User: My target is acylphosphatase: MCRAHVTVRGRVQGVAFRYFTKEKANSLGVKGWVRNLPDGRVECELEGRVDAVKSLIDFLREGPRLAKVTGLDVEWLEYSGRYNDFRIVF
My starting binder is this nanobody: EVQLVESGGGLVQPGGSLRLSCAASGGTFSTSVMGWFRQAPGKEREFVAAISPADGRTAYADSVKGRFTISADNSKNTAYLQMNSLKPEDTAVYYCAKFDADDNVDWGQGTLVTVSS

This is the structural model for those sequences.
């Protein structure tokens, strides 16, 4: 079990990015949240099995087909156990 | 309330063509992302194509690149999927999707496309 804080740069808003992130997280059993930042980036926190979180990060690095991901920063954190679902937040 | 009405599905022979339409009402069309997804029997729904009507940017699943073309007519609030060189594996119910600025999604009812001899 692990937790990651991820920031995604590029043309990543207005391309259904958060929808596809939530769908992929649910399919992998990853908990946490995703949101748009005012500066145009997407920010998320991902918590779950290490293999599932890594798979979701790989998905985010590629991005949905309309998106153009130009950079992705990952900060690995200690598992918290506080998330029960995966949500789009604002 | 957003409503999406698909049309244009039907039975077609391999190598044939169909054009699907998705008329949107309610909400804002020009700032949305419009998409097509499909679901074959016993399979999960999969992405087919998407367009941003504001700037015309498009994206396609690898399985349909070069054969399908998504487009939009902002004056009619309608997205289209031109499907050429159809194959039996393209058989599915095709769903239109509309993603708003908050990435909420609305779905159409689906239109059946059958590609068979």
């Amino acid at each position: 079990m692990c937790r990651a804080h991820v920031t995604v740069r590029g043309r990543v808003q207005g391309v259904a990015f958060r929808y596809f992130t939530k769908e992929k997280a649910n399919s992998l059993g990853v908990k946490g949240w995703v949101r748009n930042l005012p500066d145009g980036r997407v920010e998320c926190e991902l918590e779950g099995r290490v293999d599932a979180v890594k798979s979701l990060i790989d998905f985010l690095r590629e991005g949905p087909r309309l998106a153009k991901v130009t950079g992705l920063d990952v900060e690995w954190l200690e598992y918290s156990g506080r998330y029960n679902d995966f949500r789009i937040v604002f | 309330e957003v409503q999406l009405v698909e049309s244009g599905g039907g039975l077609v022979q391999p190598g044939g063509s169909l054009r699907l339409s998705c008329a949107a009402s309610g909400g804002t069309f020009s700032t949305s992302v419009m998409g097509w997804f499909r679901q074959a029997p016993g399979k999960e729904r999969e992405f087919v194509a998407a367009i941003s009507p504001a700037d015309g940017r498009t994206a396609y699943a690898d399985s349909v690149k070069g054969r399908f073309t998504i487009s939009a007519d902002n004056s009619k609030n309608t997205a289209y999927l031109q499907m050429n060189s159809l194959k039996p594996e393209d058989t599915a119910v095709y769903y239109c999707a509309k993603f708003d600025a908050d990435d909420n999604v609305d779905w159409g009812q689906g239109t059946l496309v059958t590609v068979s001899s």
Where do they meet?

Reply: All structures and outcomes here are computed predictions, with no assay behind them. Numbering is sequential along each chain, not an antibody scheme.

The binder's CDR3 lies against target A16 through Y19, around the start of a helix, and reaches target F90. CDR2 meets target loop residues R11, R65 and L66, while the framework touches target F20 and R65. Each candidate is made from the best design so far, the parent.

User: How does binding shift, if at all, with R57->W/F99->W in the binder?

Reply: It is predicted to shift downward, so the parent stays. In the parent, R57 lies against target R11, and F99 against target A16 and Y19. The candidate has no reliable pose. Tryptophan may be too bulky, but either replacement could be responsible.

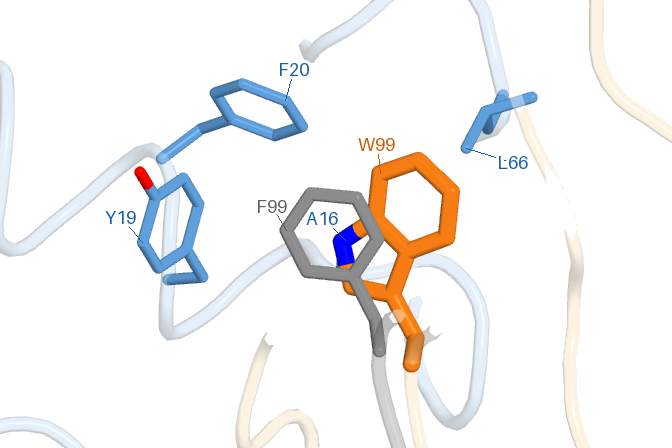
F99->W near target A16, Y19, F20 and L66, with the old side chain gray, the new one orange and target residues blue. In every panel, a dashed line is a polar contact in that particular model; the text counts only contacts that most of the models share.

User: Does I51->P/T58->K make it a weaker binder?

Reply: Yes, weaker in the prediction, and both are dropped. The original residues only graze target L66, and the candidate cannot be placed with confidence. Proline might distort the strand leading into CDR2, though its effect isn't isolated.

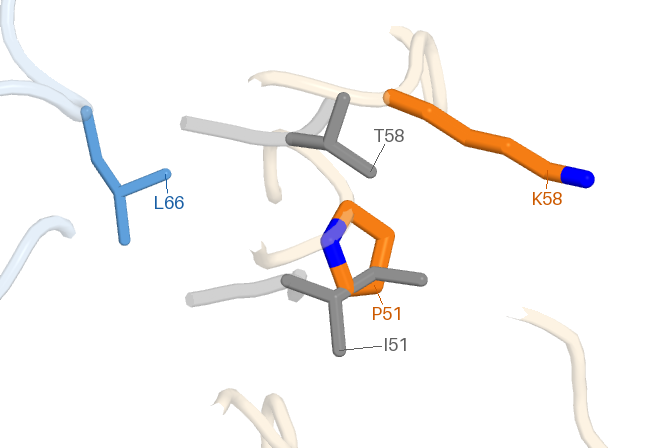
I51->P/T58->K near target L66.

User: Will S52->V/D102->Y let it engage the target more strongly?

Reply: Yes, more strongly as modelled, and this becomes the parent. Binder S52 has no stable contact, whereas V52 rests on target L66, which binder V33 stops touching. Y102, like the aspartate, meets target F90. Both plausibly suit their nonpolar neighbours better, but the credit can't be divided.

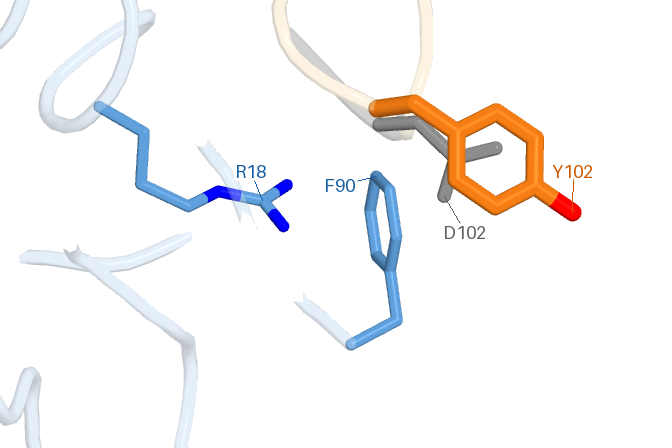
D102->Y near target R18 and F90.

User: Is T58->S/D103->S predicted to improve on the parent?

Reply: No, it is a large step backward and is discarded. Binder D103 nestles against target A16, R18 and Y19, hydrogen-bonds to the backbone of F17 and R18, and forms a salt bridge with R18. Binder T58 only brushes target L66. No dependable pose emerges, and losing the carboxylate seems the likelier cause.

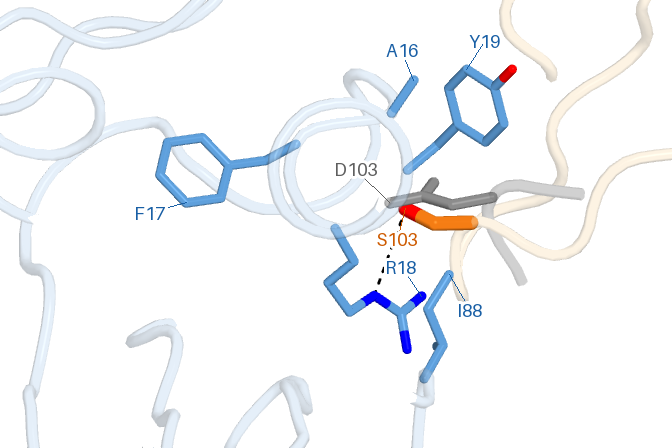
D103->S near target A16, F17, R18, Y19 and I88.

User: Compare R57->T with the parent: which binds more tightly?

Reply: The candidate is predicted to, and it becomes the parent. Binder R57 puts a positive charge beside target R11. Threonine keeps the contact and adds a hydrogen bond to R11, probably trading repulsion for attraction.

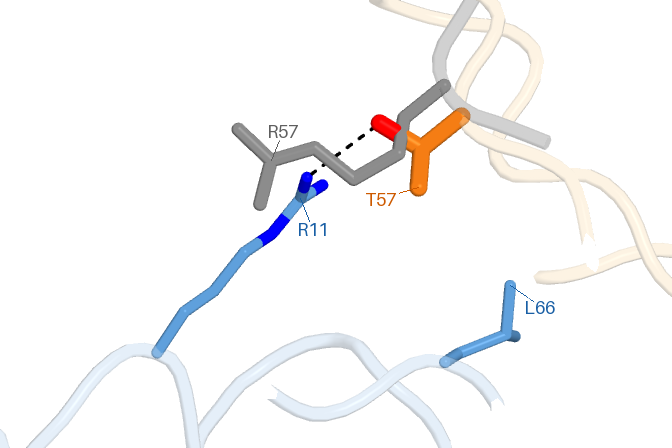
R57->T near target R11 and L66.

User: How does binding shift with P53->V?

Reply: Computed binding shifts upward, so V53 is carried forward. Neither residue makes lasting contact with the target, and binder V33 loses its contact with target V15. The contacts don't explain the gain; removing proline may let CDR2 settle differently.

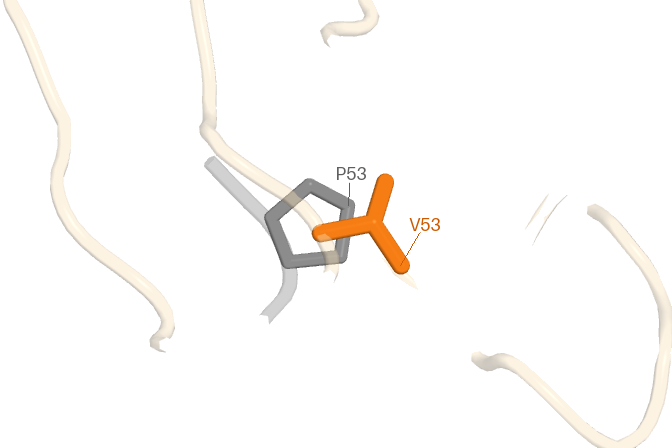
P53->V, with no target residue close enough to draw.

User: Does A54->S weaken binding?

Reply: No, predicted binding is about unchanged, and the parent keeps A54. Neither side chain steadily touches the target, so the added hydroxyl presumably has little to do.

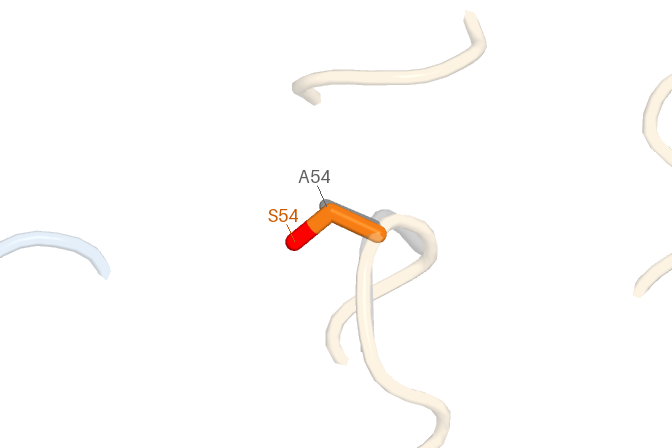
A54->S, with no target residue close enough to draw.

User: Will V52->S/D103->E engage the target more strongly?

Reply: No, far less strongly by prediction, so the parent stands. Binder S52 only skims target R11 and L66, giving up valine's packing on L66. Binder V33 picks up L66, while T57 loses its hydrogen bond to target R11. E103 keeps the salt bridge to target R18 and extends the backbone hydrogen bonds to target A16 through Y19. Lost packing or a strained glutamate could each be costly.

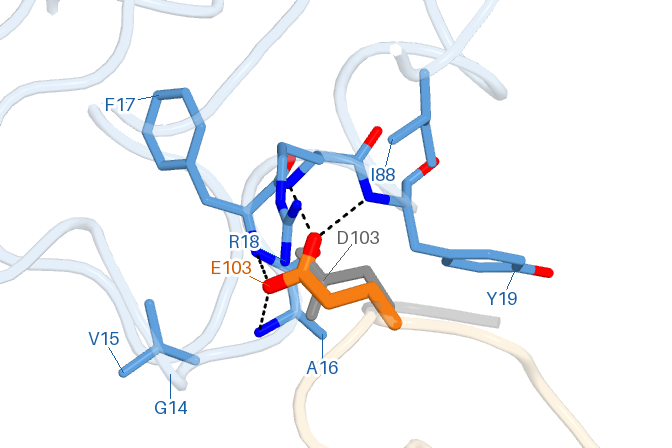
D103->E near target G14 through Y19 and I88.

User: Is A59->F an improvement?

Reply: No, it is predicted to be a large step backward and is not kept. Binder A59 tucks against target R65 and L66. With phenylalanine there is no convincing pose, suggesting that the ring doesn't fit.

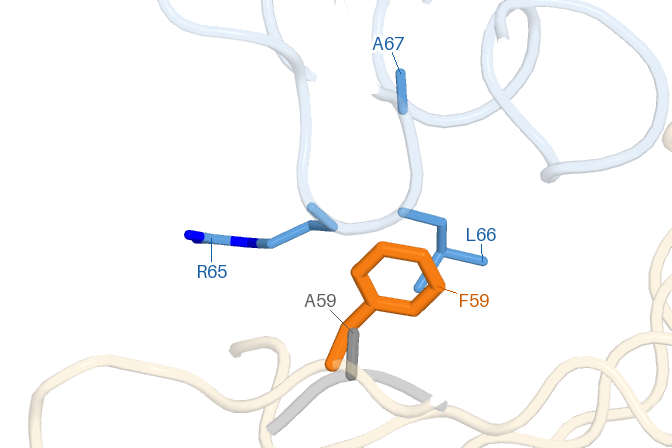
A59->F near target R65, L66 and A67.

User: Which binds more tightly, V52->A or the parent?

Reply: The parent, by a wide computed margin, so V52 stays. Valine sits against target L66, while alanine hardly reaches it or target R11. Binder V33 regains contact with target V15 and L66, but apparently cannot make up for the two missing methyl groups.

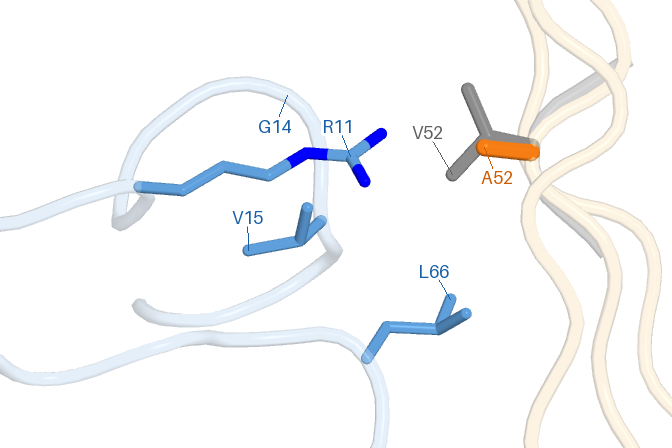
V52->A near target R11, G14, V15 and L66.

User: Does binding shift with A101->E/N104->L?

Reply: It shifts upward in the model, making this the parent. E101 keeps alanine's hydrogen bond to target R18, made through the binder's backbone. L104 lightly touches target I88, where N104 has no regular contact. Extra negative charge near R18 or added nonpolar surface might help, but these small contact changes don't settle it.

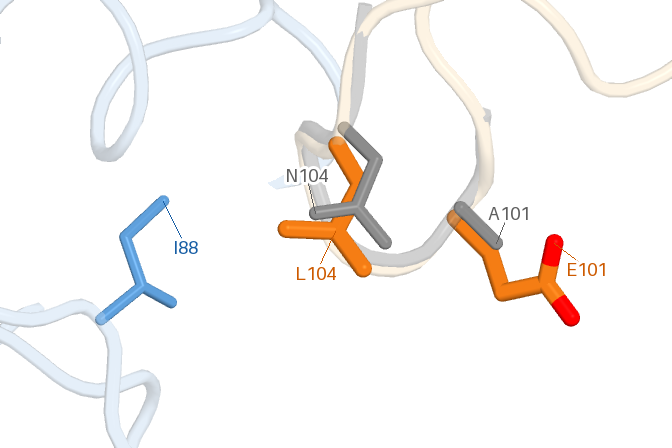
A101->E/N104->L near target I88.

User: Does F99->Y make it a weaker binder?

Reply: Yes, it is predicted to be much weaker, and F99 is retained. Both rings lie against target A16 and Y19, so the contacts leave the loss unexplained. Perhaps the hydroxyl is crowded, or buried without a partner.

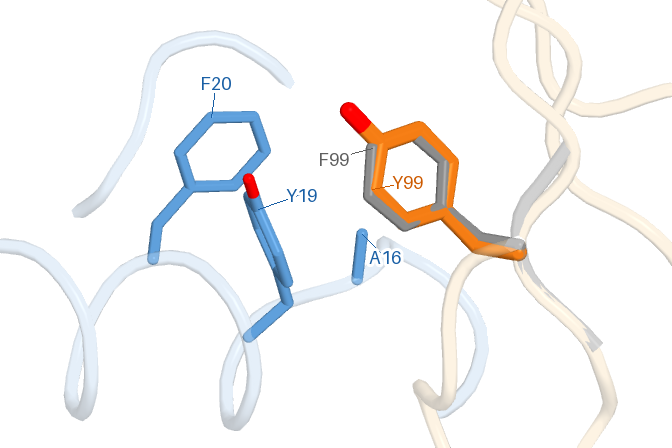
F99->Y near target A16, Y19 and F20.

User: Will Y102->L strengthen engagement?

Reply: No, it is expected to bind about as strongly, and Y102 remains. Both side chains rest on target F90, which suggests that nonpolar surface is enough here and a ring is optional.

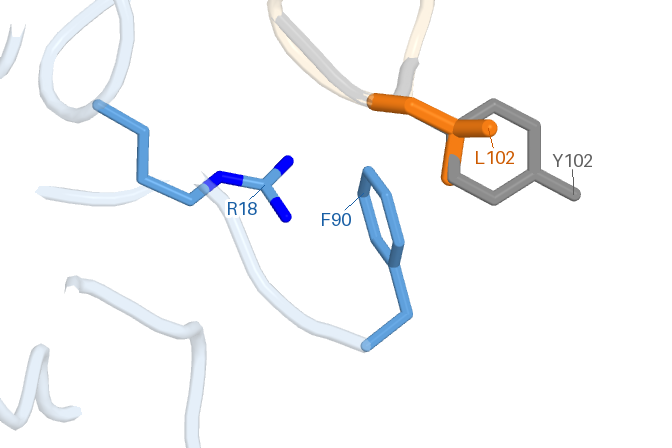
Y102->L near target R18 and F90.

User: Is V52->S/T57->R an improvement on the parent?

Reply: No, a predicted step backward, so neither is adopted. Serine merely grazes target G14 and L66, without valine's packing. Arginine replaces threonine's hydrogen bond to target R11 with a like charge, and the parent's salt bridge between binder D55 and R11 disappears. Both replacements probably contribute, given the single changes at these positions.

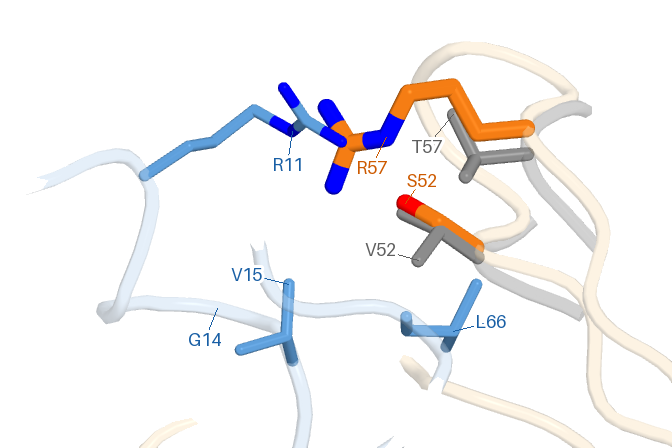
V52->S/T57->R near target R11, G14, V15 and L66.

User: Compare A59->I with the parent: which is tighter?

Reply: The parent is predicted to be far tighter and is kept. Isoleucine touches target R65 and L66 as alanine does, but binder T57 no longer packs against target R11, and binder V33 gains target L66. The extra bulk may push CDR2 out of position, consistent with the phenylalanine result.

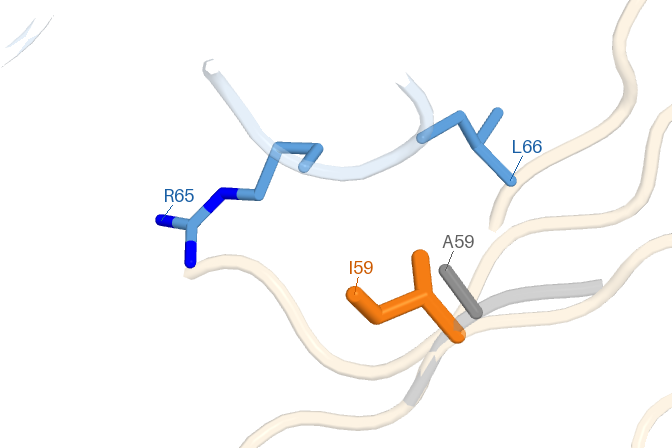
A59->I near target R65 and L66.

User: How does binding shift with D103->E alone?

Reply: Sharply downward in the prediction, so D103 stays. Glutamate retains the packing on target A16 and R18 and the salt bridge to R18. It also hydrogen-bonds to the target backbone at A16 and Y19, besides F17 and R18, so the contacts don't account for the loss. Aspartate is well suited to capping exposed backbone NH groups at the start of a helix, and an extra methylene may strain that arrangement.

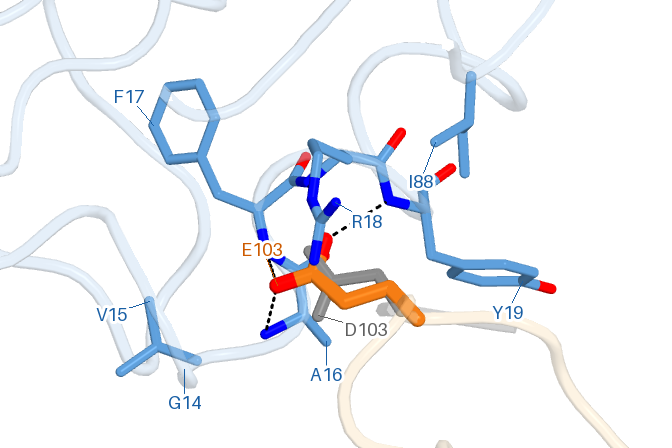
D103->E near target G14 through Y19 and I88.

User: Which design is best overall?

Reply: The one carrying S52->V/P53->V/R57->T/A101->E/D102->Y/N104->L: EVQLVESGGGLVQPGGSLRLSCAASGGTFSTSVMGWFRQAPGKEREFVAAIVVADGTTAYADSVKGRFTISADNSKNTAYLQMNSLKPEDTAVYYCAKFDEYDLVDWGQGTLVTVSS

It is predicted to bind far better than the starting nanobody, and its interface is modelled with confidence.

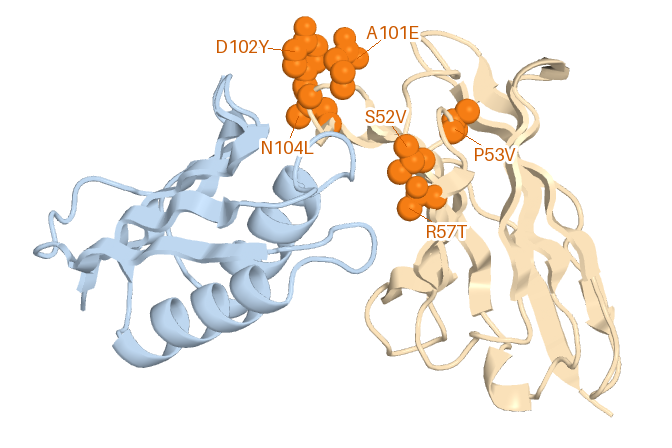
The final complex, with the target pale blue, the binder pale orange and side chains that differ from the start as orange spheres.

User: What does this target want from a binder?

Reply: At the target helix, the predictions favor aspartate at binder 103, holding the F17 and R18 backbone and pairing with R18's charge, and phenylalanine at binder 99, against target A16 and Y19. Even the conservative D103->E and F99->Y are costly.

Around target L66, they favor closely sized nonpolar side chains: valine at binder 52 and alanine at 59. Beside target R11, they favor neutral, polar threonine at binder 57, with binder D55 supplying a salt bridge. Target F90 accepts tyrosine or leucine at binder 102.

Binder V53 and the E101/L104 pair help for less clear reasons. Binder F37, F47, A50 and V105 add packing, but no alternatives are tested there. The predictions argue against shrinking binder 52, enlarging 59 or 99, putting positive charge at 57, or replacing D103.